The target was cAMP-specific phosphodiesterase 4 from Marinilabiliaceae, possibly just one domain of it.

Target sequence: MAQILLCEDDKLIARIIGKILDNQKHQIKIVSNGTEAIEELKKDHYDLVITDMIMPGFSGLDVVRFIRRQLRSRCPILLMSGLSDKEFIRKAKKVGTTDFISKPVNIDILKRKVAHLISYSEEIEI

Starting minibinder sequence: MSKREEEILEELRELNEKIEKVSKKKKSKEDFKEVKDFIKDFEKKLRKGDYTLSDLAKLYAFYEDFKDFAGSSGELKELAEEYEEAVDELASLL

Predicted complex (target, then binder):
Amino acid sequence: MAQILLCEDDKLIARIIGKILDNQKHQIKIVSNGTEAIEELKKDHYDLVITDMIMPGFSGLDVVRFIRRQLRSRCPILLMSGLSDKEFIRKAKKVGTTDFISKPVNIDILKRKVAHLISYSEEIEI
Amino acid sequence: MSKREEEILEELRELNEKIEKVSKKKKSKEDFKEVKDFIKDFEKKLRKGDYTLSDLAKLYAFYEDFKDFAGSSGELKELAEEYEEAVDELASLL
């Protein structure tokens, strides 16, 4: 059981991801923009952050920068993006993104990546 | 694919037919054929494991306008809610 922050402005996509991850017995907090994500990260601990790249206000990469530079946290971060070119991926990894999933998001791949990243987070916490 | 997933997909097909019958002028015959064909294609993707968030989102969206839209009959609203509940249950099994 893990605490997951989901940063997604599309309410239907957030609902779907929430249902999939709830079936896996995780606790999900959903925020709809980067400002809310940053406020939530200041208040609580999360085992995984899943963020969309494009959000109102702060981008998904801005959220990654906050986690790595301000909180100085090694929390796993999964970035959902339509951008998959080599330069974007290299930049996102340099900023501190842990893993990526390209759009259109395959649900089985999403589930496997989440499970792997949560397993990694549990090892860090011990 | 589980037995319950198969049952839900059949429920969605049946609800699509009921909604078509009740909706009269609100959607064309081609709109209901689109839903039928999409459910068929979604079933294929589900068996292969290559369905996406976008696929499931589209499945949810087909009758969203009938749920809250002031001009909908009570029966049409109820059928649209049953359709969404079936999709919700399907999503919870995935």

All structures and effects described here were computed, not measured in experiments.

## L53Y

L53Y gave weaker predicted binding than the reference, meaning the best design so far, here the starting one. Leu53, in the binder's third helix, had nestled among the target's Ile13, Ile16, Ile17, Val105 and Ile107. Tyrosine kept the backbone hydrogen bond to Val105 and reached Pro104, but lost Ile16 and Ile107, while the binder's Tyr51 stopped resting against target Asp108. A long, flat ring with a polar tip probably suited this hydrophobic hollow less well than a branched leucine.

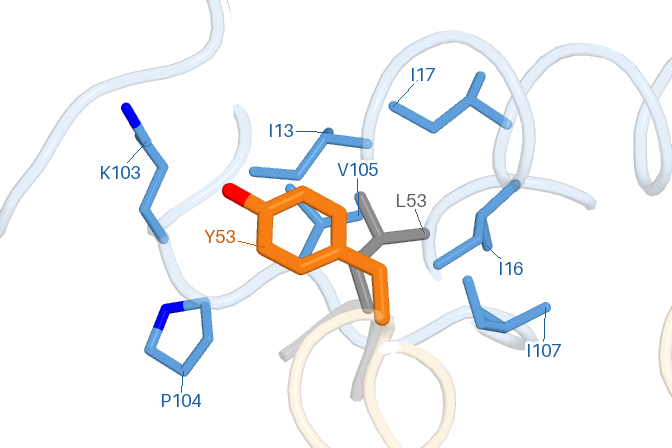
L53Y near the target's Ile13, Ile16, Val105 and Ile107, with the old side chain in gray, the new one in orange and target residues in blue. Only one of the repeated predictions is pictured each time, with dashes for its possible hydrogen bonds; a bond that most other predictions lack is treated as absent in the text.

## L93F

All told, the L93F variant was predicted to bind about as well as the reference. Leu93, at the end of the binder's fourth helix, only grazed the target's Asn23, and phenylalanine found no lasting partner. There was apparently little to lose here, and the leucine stayed.

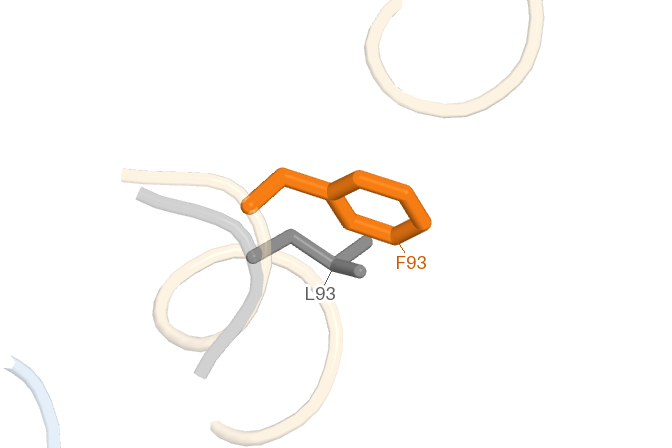
L93F, with no target residue close enough to draw.

## L53F

With L53F in place, modelled binding was far weaker than for the reference. The variant could not be placed on the target with confidence, so its new contacts were unknown. Since phenylalanine lacks tyrosine's hydroxyl, polarity alone could not account for both results. The hollow that held the binder's Leu53 seemed to care about shape as well.

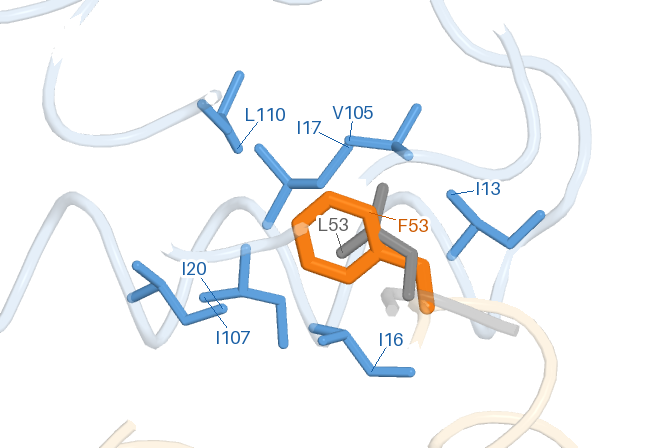
L53F beside the target's Ile13, Ile16, Ile17, Val105 and Ile107.

## D50L, A57G and Y60A

Together, D50L, A57G and Y60A rendered the binder less potent in the prediction, and left its position on the target uncertain. In the reference, the binder's loop residue Asp50 had skimmed target Asn106, while Ala57 and Tyr60 in the third helix covered target Leu12, the tyrosine also reaching Ile16. Trimming those two removed nonpolar surface, and glycine tends to loosen a helix, but no single substitution could be blamed.

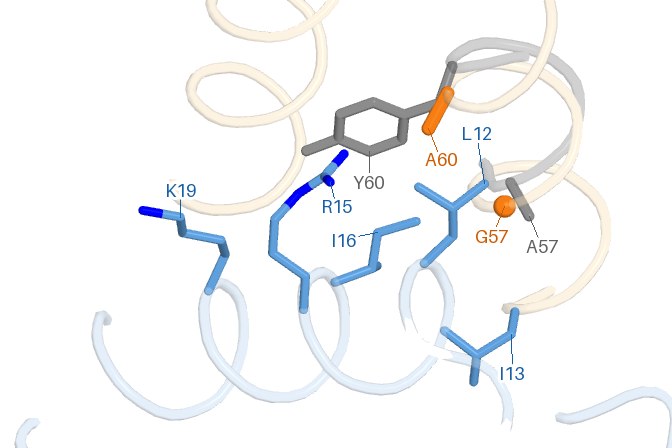
Y60A and A57G near the target's Leu12, Ile13 and Ile16.

## Y51H

The model suggested that Y51H greatly enhanced recognition of the target. Tyr51, in the loop before the binder's third helix, had leaned on the target's Ile107 and Asp108 and hydrogen-bonded to the latter. Histidine gave up Asp108 but kept both the packing and the backbone hydrogen bond with Ile107. Meanwhile, the binder's Leu53 gained contact with target Leu110. Perhaps the smaller ring let the loop settle and the leucine sit deeper. This variant became the reference.

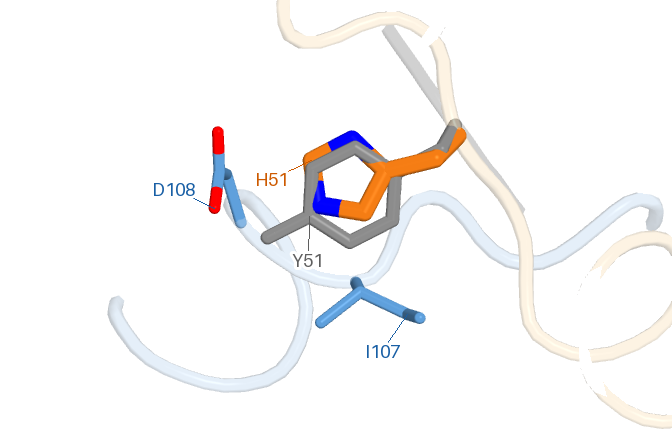
Y51H next to the target's Ile107 and Asp108.

## E82K

Predicted affinity for the E82K variant stayed about the same. Neither glutamate nor lysine at this spot in the binder's fourth helix engaged the target, which probably explained why even a charge reversal mattered so little. It was not carried forward.

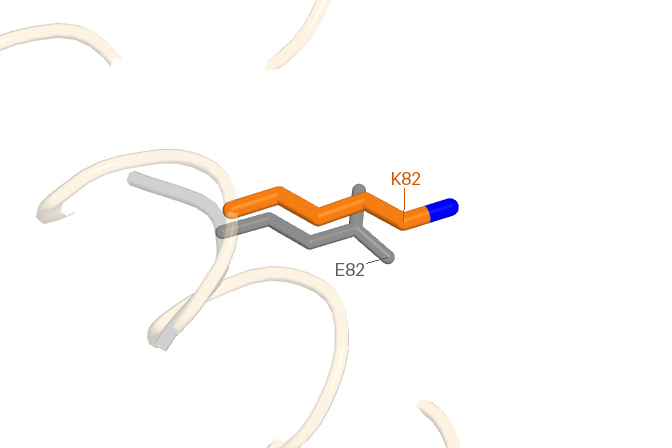
E82K, with no target residue near enough to show.

## E64L

E64L and the reference came out roughly equivalent in computed binding. Glu64, in the binder's third helix, had no regular partner on the target, whereas leucine reached the target's Leu12. The pairing made chemical sense, but it may have been too peripheral to help, and Glu64 was retained.

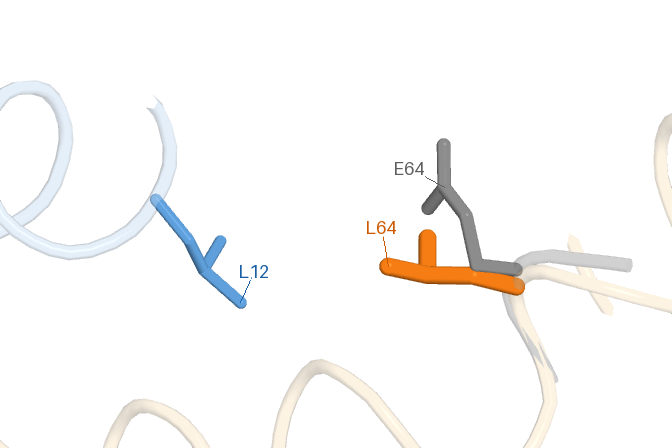
E64L alongside the target's Leu12.

## E5Q, K40D and A61K

Overall, the variant combining E5Q, K40D and A61K was predicted to bind more strongly. Binder positions 5 and 40, in the first and second helices, were clear of the target before and after. In the third helix, Ala61 had also been out of contact, but Lys61 lay against the target's Leu12. Lysine's long hydrocarbon stem can cover a nonpolar residue while its charge stays in water. That was the only new contact among the three, though the altered charges could also have contributed. All three substitutions entered the reference.

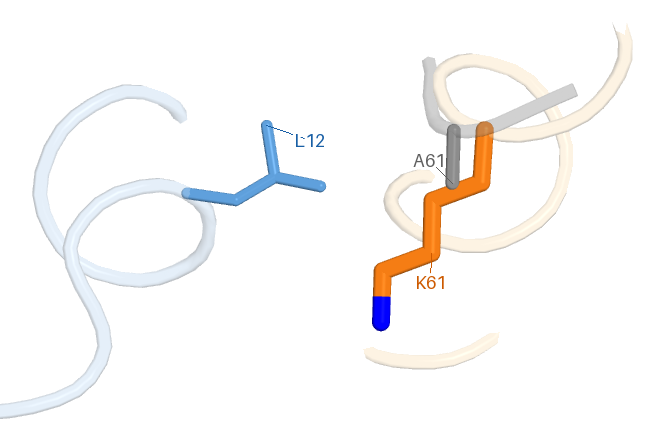
A61K beside the target's Leu12.

## E64L on the updated reference

With E64L added to the binder that now carried Lys61, predicted binding was again about the same as for the reference. This time the leucine, like the glutamate it replaced, made no persistent contact with the target. Lys61 may already have occupied the accessible side of target Leu12. The substitution was set aside.

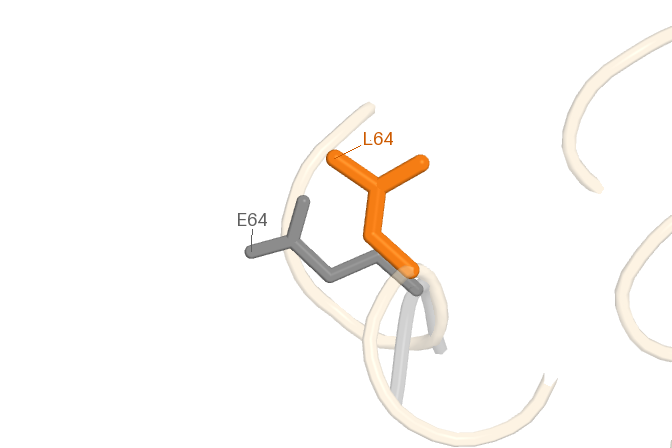
E64L, with no target residue within drawing range.

## L53H, Y60F and K61I

The combination of L53H, Y60F and K61I made the binder far less potent in the model, with no reliable bound arrangement. All three sites had touched the target: Leu53 in the hollow, now lined by Ile13, Ile17, Val105, Ile107 and Leu110, Tyr60 at Leu12 and Ile16, and Lys61 at Leu12. A polar ring at position 53 was a plausible culprit given the earlier aromatic variants, but its effect was not isolated.

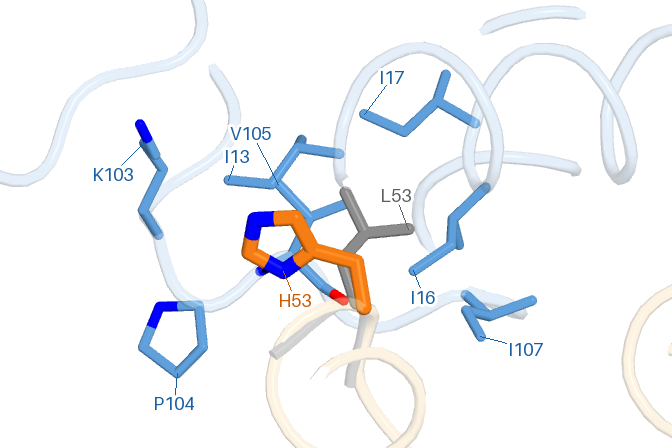
L53H near the target's Ile13, Ile16, Ile17, Val105 and Ile107.

## S72G, A80V and E81K

The calculations suggested that S72G, A80V and E81K together had little effect on recognition. Binder position 72, in a loop, and positions 80 and 81, in the fourth helix, stayed off the target throughout. The salt bridge from the binder's Glu84 to target Arg15 disappeared, hinting that this pair was dispensable. The reference was unchanged.

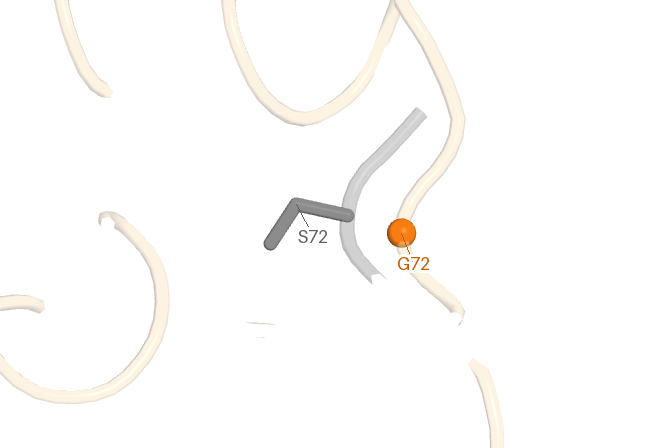
S72G, with no target residue close enough to appear.

## D50L, L53E and E84D

Predicted affinity went down for the variant carrying D50L, L53E and E84D. The binder's Leu50 brushed target Asn106 just as aspartate had. Glu53 hydrogen-bonded to the backbone of target Val105 and lay against that residue and Pro104, but abandoned Ile13, Ile17, Ile107 and Leu110. The shorter Asp84 lost the salt bridge to target Arg15, which the binder's Tyr60 now touched. The vacated hollow looked like the largest cost, although this variant could not separate the three effects.

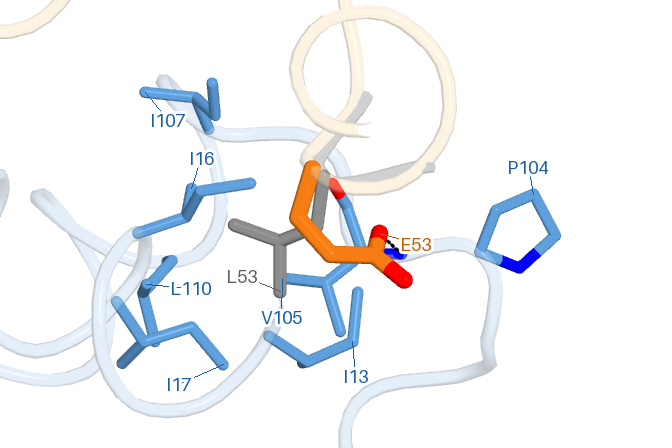
L53E with the target's Ile13, Ile17, Pro104, Val105, Ile107 and Leu110.

## T52W

Set against the reference, T52W was far weaker in predicted binding. In the binder's loop, tryptophan touched the same target residues as threonine: Pro104, Val105 and Asn106. Nearby, the binder's Gly49 lost its backbone hydrogen bond to target Asn106, while His51 gained a hydrogen bond to target Asp108 and Leu53 touched target Ile16. The bulky ring may have shifted a closely fitted loop, but these contacts did not readily explain so large a drop.

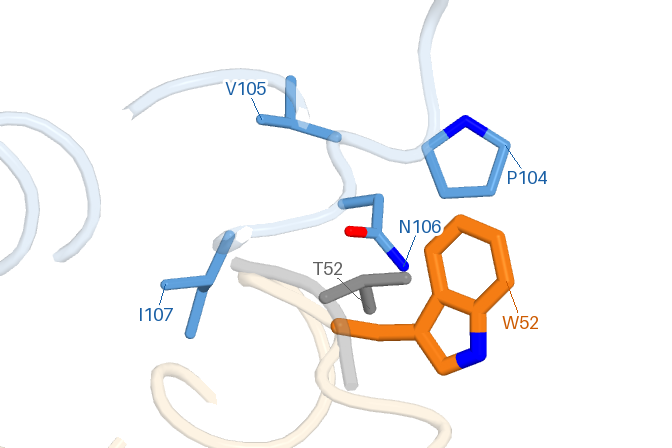
T52W against the target's Pro104, Val105 and Asn106.

## L53E

On balance, the variant with L53E alone was expected to bind more weakly. Glutamate kept the backbone hydrogen bond to target Val105 and touched Ile13, Pro104 and Val105, but lost leucine's contacts with Ile17, Ile107 and Leu110. Burying a carboxylate among hydrocarbon side chains is costly, which probably kept it from filling the hollow. This substitution was thus enough to lower predicted affinity without D50L or E84D.

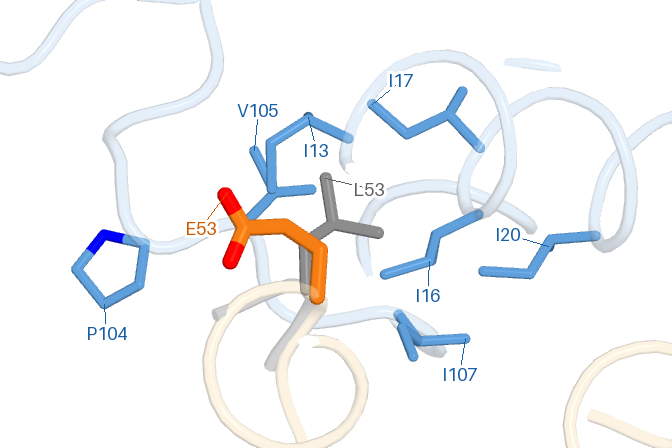
L53E near the target's Ile13, Ile17, Pro104, Val105 and Ile107.

## Y60R, E84Q and D88E

With Y60R, E84Q and D88E in place, computed binding fell far below that of the reference. Where the binder's Tyr60 had covered target Leu12 and Ile16, arginine merely grazed Leu12. Neutral Gln84 lost the salt bridge to target Arg15. Further along the fourth helix, Glu88 preserved aspartate's salt bridges to target Arg15 and Lys19, though not its packing against Lys19. Since the Glu84 bridge had been lost before at little cost, removing the aromatic ring was the likeliest cause, but it was not tested alone.

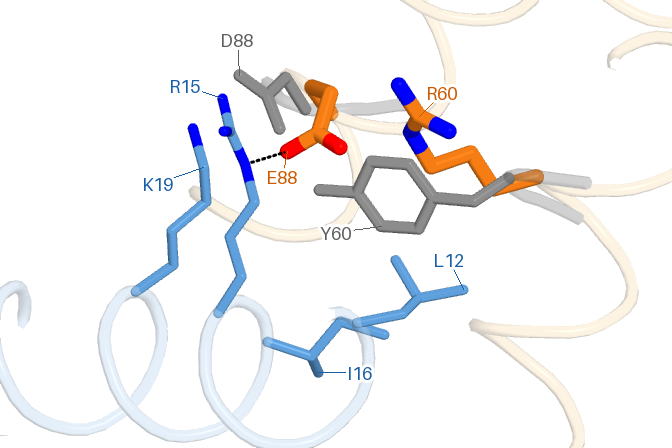
Y60R and D88E with the target's Leu12, Arg15, Ile16 and Lys19.

## D50E

D50E left the binder's predicted potency essentially unchanged. Both acids made only glancing contact with the target's Asn106, so lengthening this loop side chain by one carbon apparently offered nothing new. Asp50 remained.

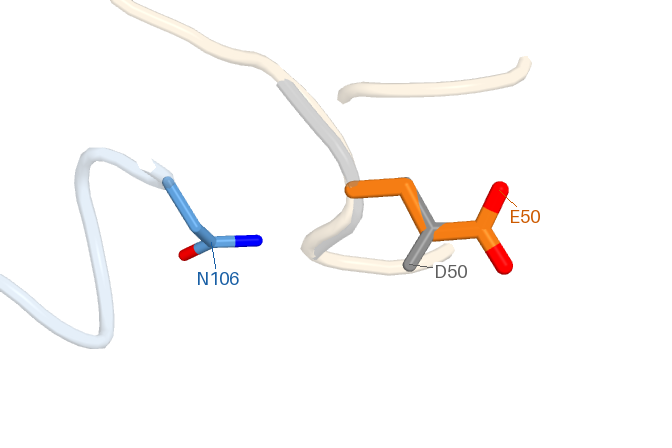
D50E next to the target's Asn106.

## A57S

The model indicated that A57S had little bearing on recognition. The binder's Ala57 had rested against target Leu12, and serine traded that for light touches with Leu12, Ile13 and Ile16. It was presumably small enough to fit despite its hydroxyl, but it brought no advantage and was not adopted.

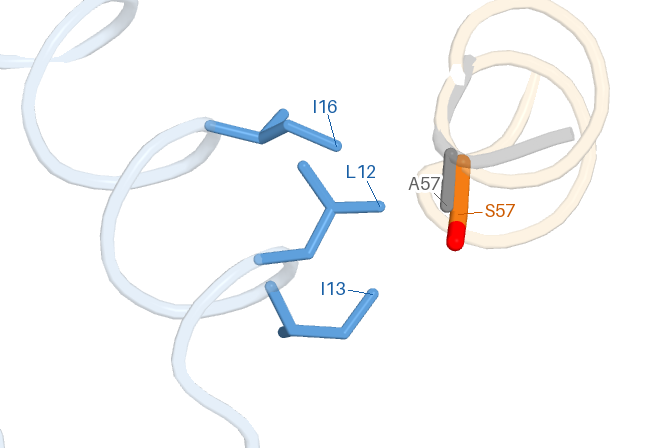
A57S near the target's Leu12, Ile13 and Ile16.

## L53K, Y60W and K61H

Predicted affinity dropped sharply with L53K, Y60W and K61H, and the model found no convincing way to seat the binder. The variant put a charge at the position that had filled the target's hydrophobic hollow, and changed two of the binder residues covering target Leu12. The lysine fitted the pattern of unfavorable replacements for Leu53, although the other substitutions may have shared responsibility. None was kept.

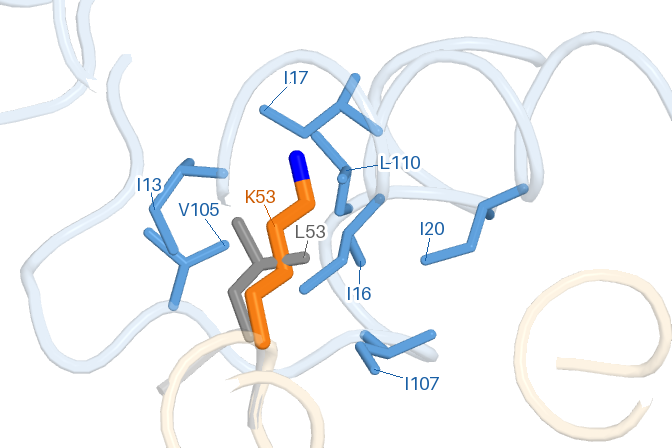
L53K, with the variant laid onto the earlier design's pose, near the target's Ile13, Ile17, Val105, Ile107 and Leu110.

## The final design

The best design carried Y51H together with E5Q, K40D and A61K. It was predicted to bind far more strongly than the starting design, with a confidently modelled interface.

Final sequence: MSKRQEEILEELRELNEKIEKVSKKKKSKEDFKEVKDFIDDFEKKLRKGDHTLSDLAKLYKFYEDFKDFAGSSGELKELAEEYEEAVDELASLL

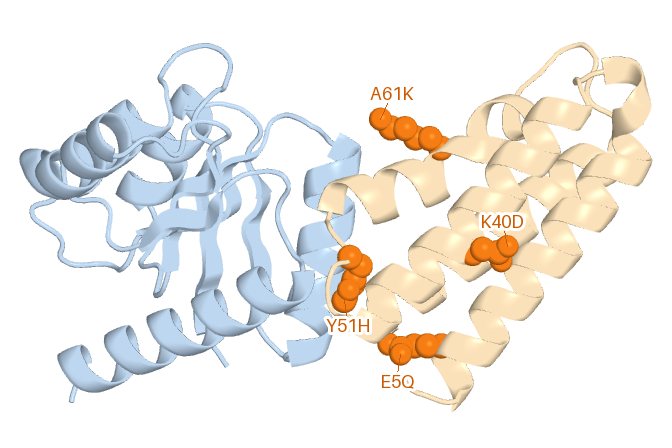
The whole final complex, with the target in pale blue, the binder in pale orange and the side chains that differ from the start as orange spheres.

## What the target wanted

Above all, the predictions favored leucine at binder position 53, in the hollow formed by the target's Ile13, Ile17, Val105, Ile107 and Leu110. Every variant with an aromatic or charged residue there fared worse. Just before it, the binder's loop followed the target's Pro104 to Ile107, with backbone hydrogen bonds from Gly49, His51 and Leu53. Modest side chains were preferred in this stretch: histidine over tyrosine at 51, and threonine over tryptophan at 52.

The predictions also favored nonpolar cover for the target's Leu12 and Ile16, supplied by the binder's Leu56, a small residue at 57, the ring of Tyr60 and the stem of Lys61. The evidence for the last two came only from combined substitutions. At the rim, the binder's Asp88 paired with target Arg15 and Lys19, while the Glu84 bridge seemed optional. Ser92 and Leu94 added backbone hydrogen bonds to target Asn23 and Lys111, though neither was varied.

Single substitutions at binder positions 50, 64, 82 and 93 made little difference. The things to avoid, by these predictions, were rings or charges at 53, bulk at 52 and, less certainly, losing the tyrosine at 60.